Fitting an antibody to an ArnR1-like winged helix domain

The surface covered by this antibody has two sides. On one, helices present leucines among charged residues. On the other, strands offer glutamates, an arginine and a phenylalanine, with a leucine-bearing loop nearby. The target is an ArnR1-like winged helix-turn-helix domain-containing protein from Candidatus Bathyarchaeota, and the binder is an antibody Fv.

Target sequence: MTGKRSEFEVVADILRAAALGSKESEVMAGCGLDREAFEKYMPAMVVLKLVSVEKEEGENFYRTTSRGLEFLRFYHGLKWLLWGKKFDFLLINILTRLKKDRHPYYVR

Starting heavy and light variable domains: VH: QVQLQQPGAELVKPGASVKLSCKASGYNITNFEMHWVKQRPGRGLEWIGRILPEFGITAYNEKFKSKATLTVDKPSSTAYMALSSLTSADSAVYYCARNGDDDYLSFHYWGQGTTLTVSS VL: QAVVTQESALTTSPGETVTLTCRSSTGAVTTSKYVNWVQEKPDHLFTGLIGGTNNRLPGVPARFSGSLIGDKAALTITGGQTEDEAIYFCALQYDKQFVFGGGTKLTVL

Predicted complex (target, then binder):
Amino acid sequence: MTGKRSEFEVVADILRAAALGSKESEVMAGCGLDREAFEKYMPAMVVLKLVSVEKEEGENFYRTTSRGLEFLRFYHGLKWLLWGKKFDFLLINILTRLKKDRHPYYVR
Amino acid sequence: QVQLQQPGAELVKPGASVKLSCKASGYNITNFEMHWVKQRPGRGLEWIGRILPEFGITAYNEKFKSKATLTVDKPSSTAYMALSSLTSADSAVYYCARNGDDDYLSFHYWGQGTTLTVSS
Amino acid sequence: QAVVTQESALTTSPGETVTLTCRSSTGAVTTSKYVNWVQEKPDHLFTGLIGGTNNRLPGVPARFSGSLIGDKAALTITGGQTEDEAIYFCALQYDKQFVFGGGTKLTVL
């Protein structure tokens, strides 16, 4: 169950769980997702190309894409802004510059 | 230009620990996976583990889980692999390798390797 | 643990097409294994060639291609050249881990 997590927090949890590639069952267990919650988030994340999917031995295998890692970096920066106070605006500026520098390096 | 710089050699005694370095230049070390690979003569390549530095996410070959620890020092743009409780079986050339720019995971760029000798 | 098997050695001639294979002990090699091909030249000079089964990495000559053939992954060198003499390793992803094959020494006469 997603309980008291925000929708972005659930998305971030999925992106972390699938960052190196994970079976469907591992993602669900690692993120505390029942079937209903998994079906709410994962298909949309695949359509948005935040996560890729491959079939492996009768089970889906999910892997966070470079677009998904970028989403996670921006989410992390936003959390820092809300909780890390004065230094967060510098982090946002750095992340904005890294995103521009990474466009030639990341293919979507 | 992407470069991964490793020291050429390390000489250590059995039972000690060592921290092998891999200094990255030409890109932001936090934006890519770093892999570590062991090569011994006649034994091919053994994958040790990988790290996604921004988030500290790691995976290890089961054989190396109690032997190796992967970290990254972001300010120095350096990846590290610590090896503990060294024995002669740990004598090998150790490589760091970065994935490619695409989502197609790869061992694209390689360091020159560090020859670790564990000897009395 | 999974075992990845490659031909130990192959011989070709300049201009010829040669195919190296990579077999998994767990069954057919699929795209979910994220096949990678790596070239080792003398003095421990490693270069990535192919990632994700068939995706040629930037800077890799067009004569190198990756594919799945039957139950195996394959690296095909179309019109091989003398500088292609090297050891070629494949790596397969199982879950979050990679396993390298034993390597194929390609000789170009």
């Amino acid at each position: 169950m997603t309980g008291k997590r925000s929708e972005f927090e659930v998305v971030a949890d999925i992106l972390r769980a699938a960052a190196l590639g994970s079976k469907e069952s591992e993602v669900m267990a690692g993120c505390g997702l029942d079937r209903e919650a998994f079906e709410k988030y994962m298909p949309a994340m695949v359509v948005l190309k935040l996560v890729s999917v491959e079939k492996e031995e009768g089970e889906n295998f999910y892997r966070t894409t470079s677009r998904g890692l970028e989403f996670l970096r921006f989410y992390h920066g936003l959390k820092w802004l809300l909780w890390g106070k004065k230094f967060d605006f510098l982090l946002i500026n750095i992340l904005t510059r890294l995103k521009k520098d990474r466009h030639p390096y990341y293919v979507r | 230009q992407v470069q991964l710089q490793q020291p050429g050699a390390e000489l250590v005694k059995p039972g000690a620990s060592v921290k092998l370095s891999c200094k990255a230049s030409g890109y932001n070390i936090t934006n890519f996976e770093m892999h570590w690979v062991k090569q011994r003569p006649g034994r091919g390549l053994e994958w040790i583990g990988r790290i996604l530095p921004e988030f500290g996410i790691t995976a290890y070959n089961e054989k190396f889980k109690s032997k190796a620890t992967l970290t990254v020092d972001k300010p120095s743009s350096t990846a590290y692999m610590a090896l503990s409780s060294l024995t002669s079986a740990d004598s090998a050339v150790y490589y760091c390798a970065r994935n490619g720019d695409d989502d197609y995971l790869s061992f694209h760029y390689w360091g020159q390797g560090t020859t670790l000798t564990v000897s009395s | 643990q999974a075992v990845v098997t490659q031909e130990s050695a192959l011989t070709t001639s300049p201009g010829e097409t040669v195919t190296l294979t990579c077999r998994s002990s767990t069954g057919a090699v699929t795209t979910s294994k994220y096949v990678n091909w790596v070239q080792e030249k003398p003095d421990h000079l490693f270069t990535g060639l192919i990632g994700g089964t068939n995706n040629r990495l930037p800077g890799v000559p067009a004569r190198f291609s990756g594919s799945l053939i039957g139950d195996k992954a394959a690296l095909t060198i179309t019109g091989g050249q003398t500088e292609d003499e090297a050891i070629y390793f494949c790596a397969l992803q199982y879950d979050k881990q990679f396993v390298f094959g034993g390597g194929t020494k390609l000789t170009v006469l």

Residues are numbered sequentially along each chain, and those marked heavy or light belong to the antibody. All structures and outcomes here came from computation, not experiment. Each candidate was built on and compared with the template, the best design up to that point.

1. The first candidate was heavy p.Asn28Leu + heavy p.Leu105Tyr. Asn28, in CDR-H1, had no steady target contact, while Leu105, in CDR-H3, lay against target Arg63. This binder was predicted to bind less avidly than the template and was dropped. No reliable binding position emerged. Tyrosine may have been too bulky beside Arg63, but the two edits could not be judged separately.

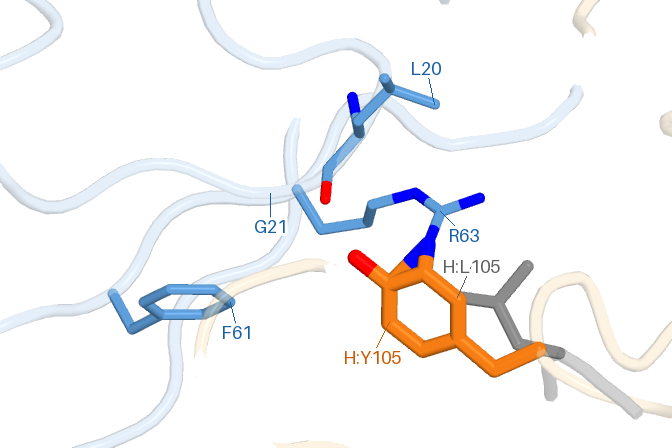
Heavy p.Leu105Tyr near target Leu20, Phe61 and Arg63, with the old side chain gray, the new one orange and target residues blue, as in all close-ups. Throughout, dashed lines are the polar contacts of just the one model drawn; a bond that most other predictions lack is treated as absent in the text.

2. Light p.Asp95Asn neutralized a CDR-L3 aspartate close to the similarly charged target Glu26. The edit impaired predicted binding, so the template stayed. The complex could not be modelled with confidence. Removing an apparent repulsion might have been expected to help, and the contacts did not explain why it failed.

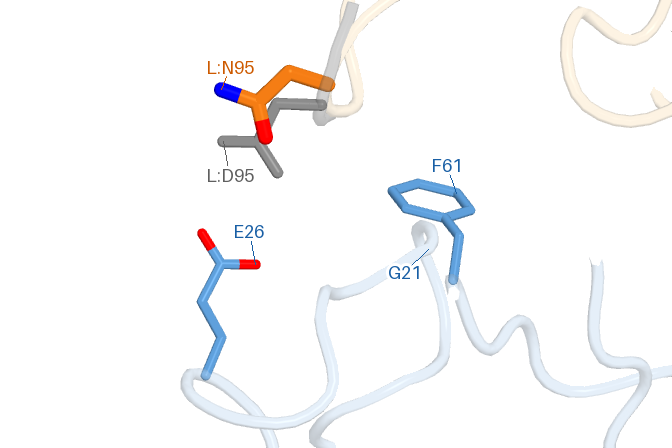
Light p.Asp95Asn near target Gly21, Glu26 and Phe61.

3. Heavy p.Glu54Ser + heavy p.Phe55Leu changed two neighbors in CDR-H2. Glu54 grazed target Arg73 and His76, and Phe55 rested on target Leu72 and Arg73. The computed verdict for binding was impairment, and the pair was discarded. The binder's placement became uncertain. Losing either the acid near Arg73 or the ring's broad contact with the helix could have been responsible.

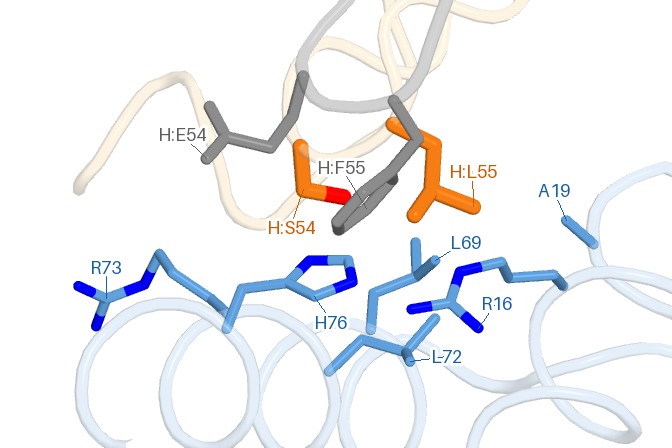
Heavy p.Glu54Ser + heavy p.Phe55Leu near target Leu69, Leu72, Arg73 and His76.

4. Heavy p.Asn31Arg lengthened a CDR-H1 residue that only brushed target Arg73. As a result, predicted affinity was gained, and this candidate became the template. The new arginine packed against Arg73 despite their shared charge, and light Tyr34 picked up a hydrogen bond to target Arg63. Arginines can stack their flat ends together, so the added contact may have outweighed the repulsion.

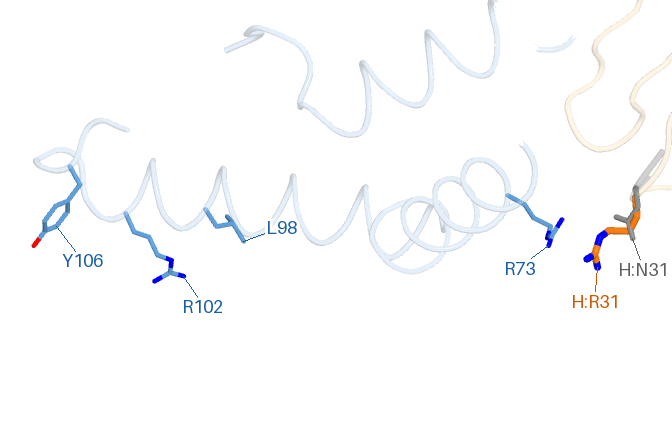
Heavy p.Asn31Arg with target Arg73, Leu98, Arg102 and Tyr106.

5. Next came heavy p.Asn28Asp + light p.Gln93Arg. Asn28 still had no regular partner, and Gln93, in CDR-L3, lightly touched target Leu20 and Phe61. The pair was predicted to enhance affinity and was carried forward. Arg93 formed a salt bridge with target Glu56 and lay against Phe61, while Asp28 made no steady contact. Light Ser32 gained packing on Glu56, although light Thr30 lost its hydrogen bond there and light Tyr34 let go of target Arg63. Arginine suits a spot with both an acid and an aromatic ring, making it the likelier contributor, but it was not tested alone.

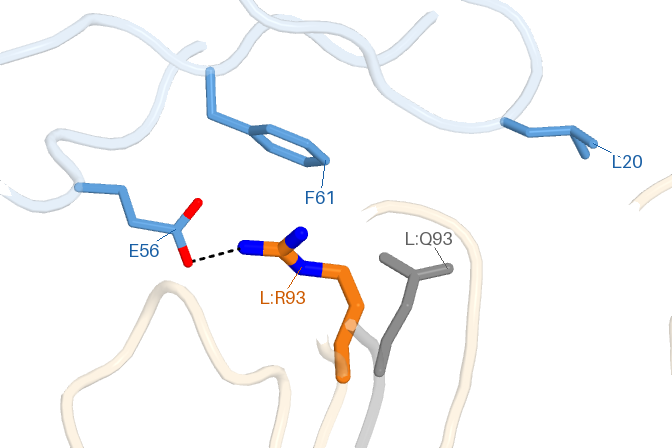
Light p.Gln93Arg near target Leu20, Glu56 and Phe61.

6. This candidate carried heavy p.Arg31Gln + heavy p.Leu105Asp. Arg31 by now formed a salt bridge with target Glu70 as well as packing on Arg73, and Leu105 still leaned on target Arg63. The binder was expected to bind far less avidly than the template and was set aside. Asp105 made a salt bridge with Arg63, but Gln31 lost Glu70 and hardly reached Arg73. Heavy Ile57 gained contact with target Arg16 and Ala19, while heavy Phe55 lost target Leu69 and heavy Asp103 lost target Arg63 and Thr65. One new charge pair apparently could not repay the lost contacts.

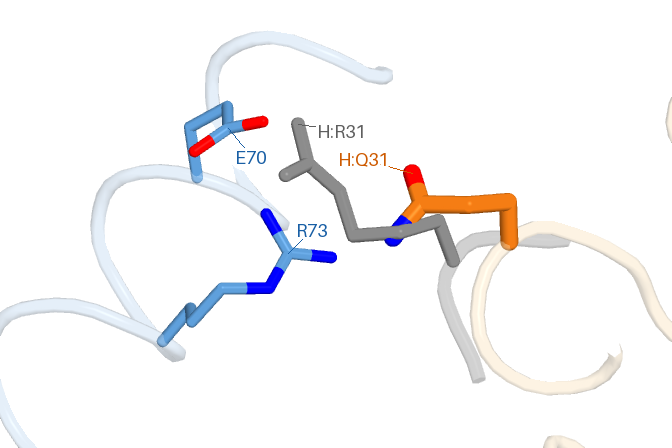
Heavy p.Arg31Gln near target Glu70 and Arg73.

7. Heavy p.Ile57Phe + light p.Lys96Arg altered two residues that packed on target Leu20, from CDR-H2 and CDR-L3 respectively. Lys96 also hydrogen-bonded to the backbone of target Gly21 and formed a salt bridge with Glu26. Together, the edits severely impaired modelled binding and were not kept. No dependable complex was found. Two larger side chains may have crowded the loop around Leu20.

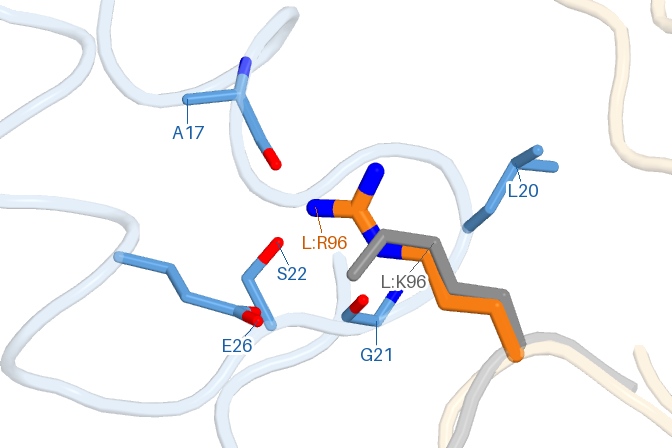
Light p.Lys96Arg, laid onto the template's pose, near target Leu20, Gly21, Ser22 and Glu26.

8. In heavy p.Thr58Ile + light p.Tyr34His, the CDR-H2 threonine had only skimmed target Leu20, while the CDR-L1 tyrosine now packed on target Glu54. The predicted verdict was a large impairment, leaving the template unchanged. The antibody had no convincing placement. Histidine's smaller ring may have covered the strand poorly, though this pair alone could not assign the blame.

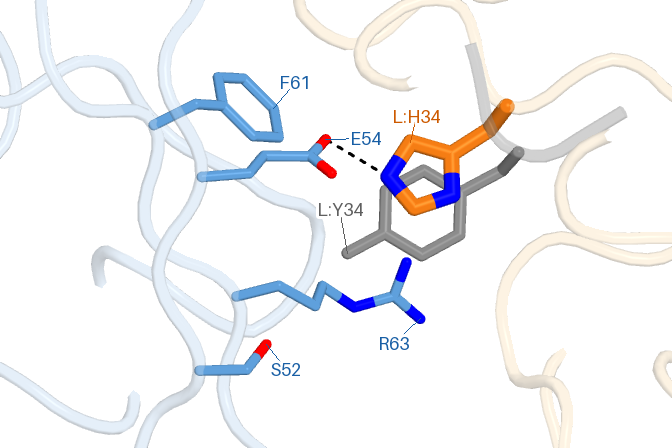
Light p.Tyr34His near target Ser52, Glu54, Phe61 and Arg63.

9. Heavy p.Glu54Trp + heavy p.Asp103Tyr swapped two acids for aromatics. Heavy Glu54 now packed on target Arg73 and formed a salt bridge with it. Asp103, in CDR-H3, made a backbone hydrogen bond to target Arg63, packed on Thr65 and Ser66, and hydrogen-bonded to both the backbone and side chain of Ser66. Much predicted affinity was lost, and the candidate was dropped. Its binding position was unresolved, plausibly because large rings could not reproduce these close polar contacts.

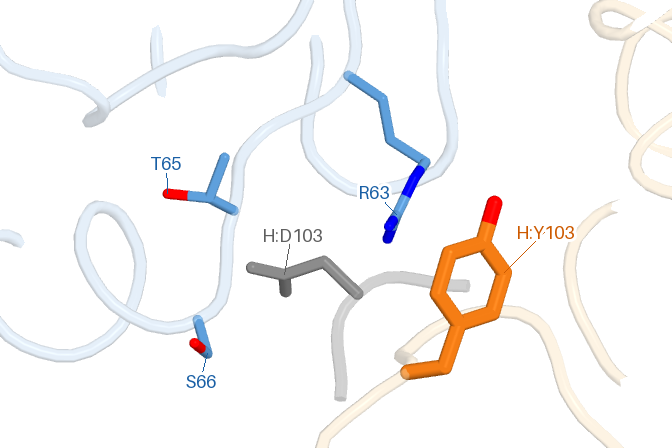
Heavy p.Asp103Tyr, laid onto the template's pose, near target Arg63, Thr65 and Ser66.

10. Light p.Ser32Val replaced a CDR-L1 serine that both packed against and hydrogen-bonded to target Glu56. It was predicted to reduce affinity sharply and was rejected. No trustworthy model of the complex resulted. Valine has no hydroxyl, so it probably put a nonpolar branch where the glutamate had enjoyed a hydrogen-bond donor.

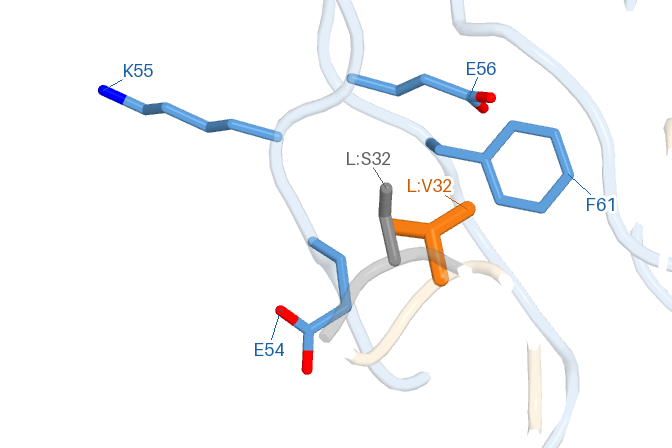
Light p.Ser32Val near target Glu54, Lys55, Glu56 and Phe61.

11. Heavy p.Phe55Leu + light p.Tyr34Phe trimmed two aromatic residues. Phe55 spanned target Leu69, Leu72, Arg73 and His76, and Tyr34 lay on target Glu54. This binder was expected to bind much less avidly, so the template stood. Its position on the target was uncertain. Leucine at heavy 55 had now appeared in two weaker candidates, suggesting that the ring mattered, although the missing tyrosine hydroxyl could also have contributed.

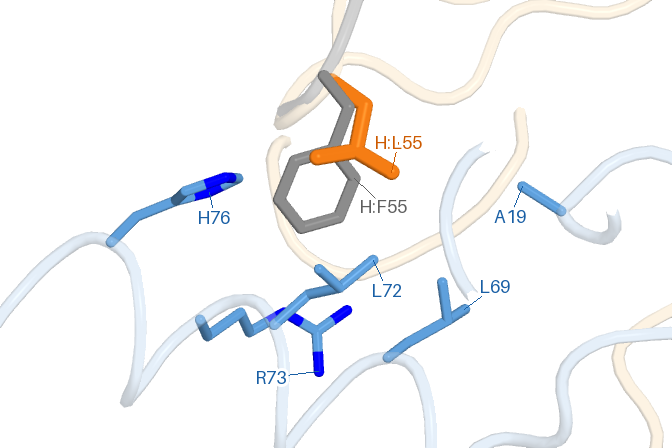
Heavy p.Phe55Leu near target Leu69, Leu72, Arg73 and His76.

12. Heavy p.Glu54Asp + heavy p.Thr58Ile shortened the acid paired with target Arg73 and replaced the threonine at the edge of target Leu20. The edits improved predicted binding, giving a new template. Asp54 kept both the packing and the salt bridge, and Ile58 still only skimmed Leu20. These unchanged contacts did not explain the gain. Since Ile58 was tolerated here, light His34 became the stronger suspect in candidate 8.

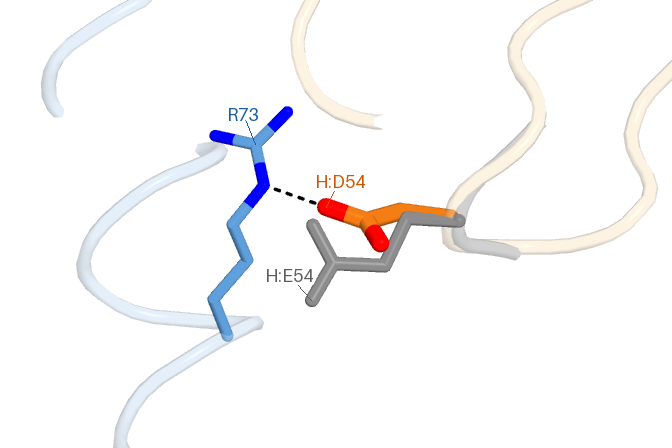
Heavy p.Glu54Asp beside target Arg73.

13. This candidate combined heavy p.Asp102Pro + light p.Lys96Arg. Asp102, in CDR-H3, had no consistent contact, while Lys96 engaged target Leu20, Gly21 and Glu26. The computed verdict was impairment, and neither edit was retained. Pro102 made a backbone hydrogen bond to target Arg63 and packed on Ser66. Arg96 held Leu20 and Gly21 but lost the Glu26 salt bridge. Heavy Leu52 and Phe55 also lost target Leu69, and heavy Asp103 lost target Thr65. Arginine may have fitted less well than lysine, consistent with candidate 7, or proline may have shifted the heavy-chain loops.

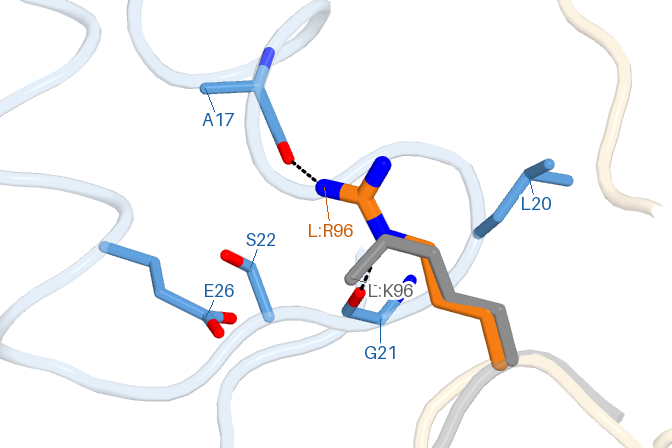
Light p.Lys96Arg near target Leu20, Gly21, Ser22 and Glu26.

14. Heavy p.Glu33Gln + light p.Arg93Ser removed two charges. Glu33, in CDR-H1, had begun with a salt bridge to target Arg63 but now only grazed it, along with Ala19 and Leu20. Arg93 held target Glu56 and Phe61. Predicted affinity fell steeply, and the pair was discarded. No reliable placement was obtained. Serine was presumably too short to replace arginine's contacts, though Gln33 may have shared the responsibility.

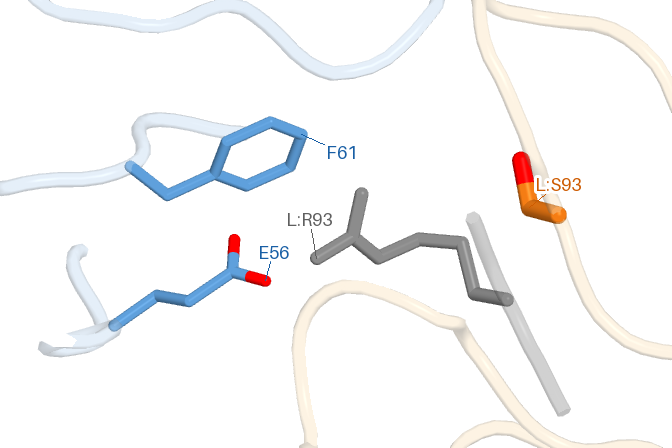
Light p.Arg93Ser near target Glu56 and Phe61.

15. Heavy p.Leu52Phe + light p.Tyr34Ile changed a CDR-H2 leucine resting on target Leu69 and the tyrosine against target Glu54. The pair was predicted to reduce affinity greatly and was not adopted. The complex could not be placed confidently. Phenylalanine may have overfilled the space at Leu69, or isoleucine may have been a poor substitute for tyrosine's flat, polar-tipped ring.

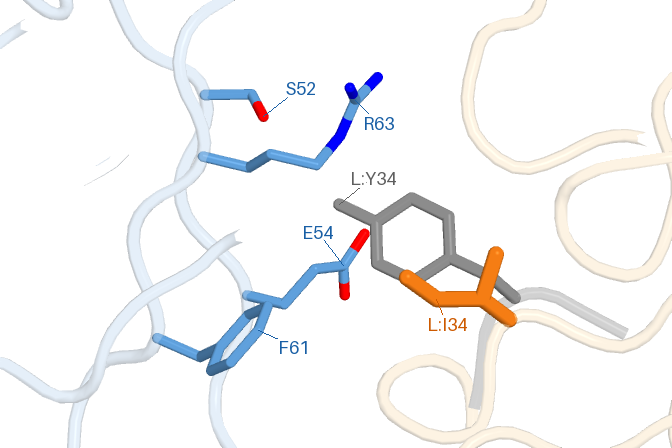
Light p.Tyr34Ile, laid onto the template's pose, near target Ser52, Glu54, Phe61 and Arg63.

Candidate 12 was the best design overall, with a confidently modelled interface and far better predicted binding than the start. It carried heavy p.Asn28Asp + heavy p.Asn31Arg + heavy p.Glu54Asp + heavy p.Thr58Ile + light p.Gln93Arg.

Final sequences: VH: QVQLQQPGAELVKPGASVKLSCKASGYDITRFEMHWVKQRPGRGLEWIGRILPDFGIIAYNEKFKSKATLTVDKPSSTAYMALSSLTSADSAVYYCARNGDDDYLSFHYWGQGTTLTVSS VL: QAVVTQESALTTSPGETVTLTCRSSTGAVTTSKYVNWVQEKPDHLFTGLIGGTNNRLPGVPARFSGSLIGDKAALTITGGQTEDEAIYFCALRYDKQFVFGGGTKLTVL

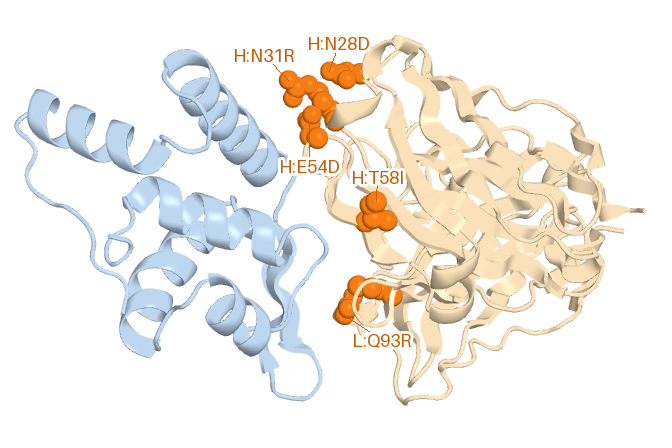
The final complex, with the target pale blue, the binder pale orange and side chains that differ from the start shown as orange spheres.

On the target's helical side, the predictions favored a long basic residue at heavy 31, reaching Glu70 and Arg73, and an acid at heavy 54 paired with Arg73. Beside these, heavy Leu52 and the ring of heavy Phe55 covered the patch around target Leu69. Heavy Asp103 supplied compact hydrogen bonding at target Ser66, and heavy Leu105 packed on target Arg63.

On the strands, the predictions favored polar partners for the glutamates: light Ser32, Lys33 and Arg93 for target Glu56, and light Thr31 and Tyr34 for target Glu54. Heavy Arg50, heavy Ile57 and light Lys96 surrounded target Leu20, with the lysine also reaching Glu26.

The clearest edits to avoid, each tested alone, were valine at light 32 and asparagine at light 95. Evidence from paired edits also argued, less firmly, against replacing light Tyr34, shrinking heavy Phe55 or light Arg93, and adding bulk at heavy 52, 57, 103 and 105 or light 96.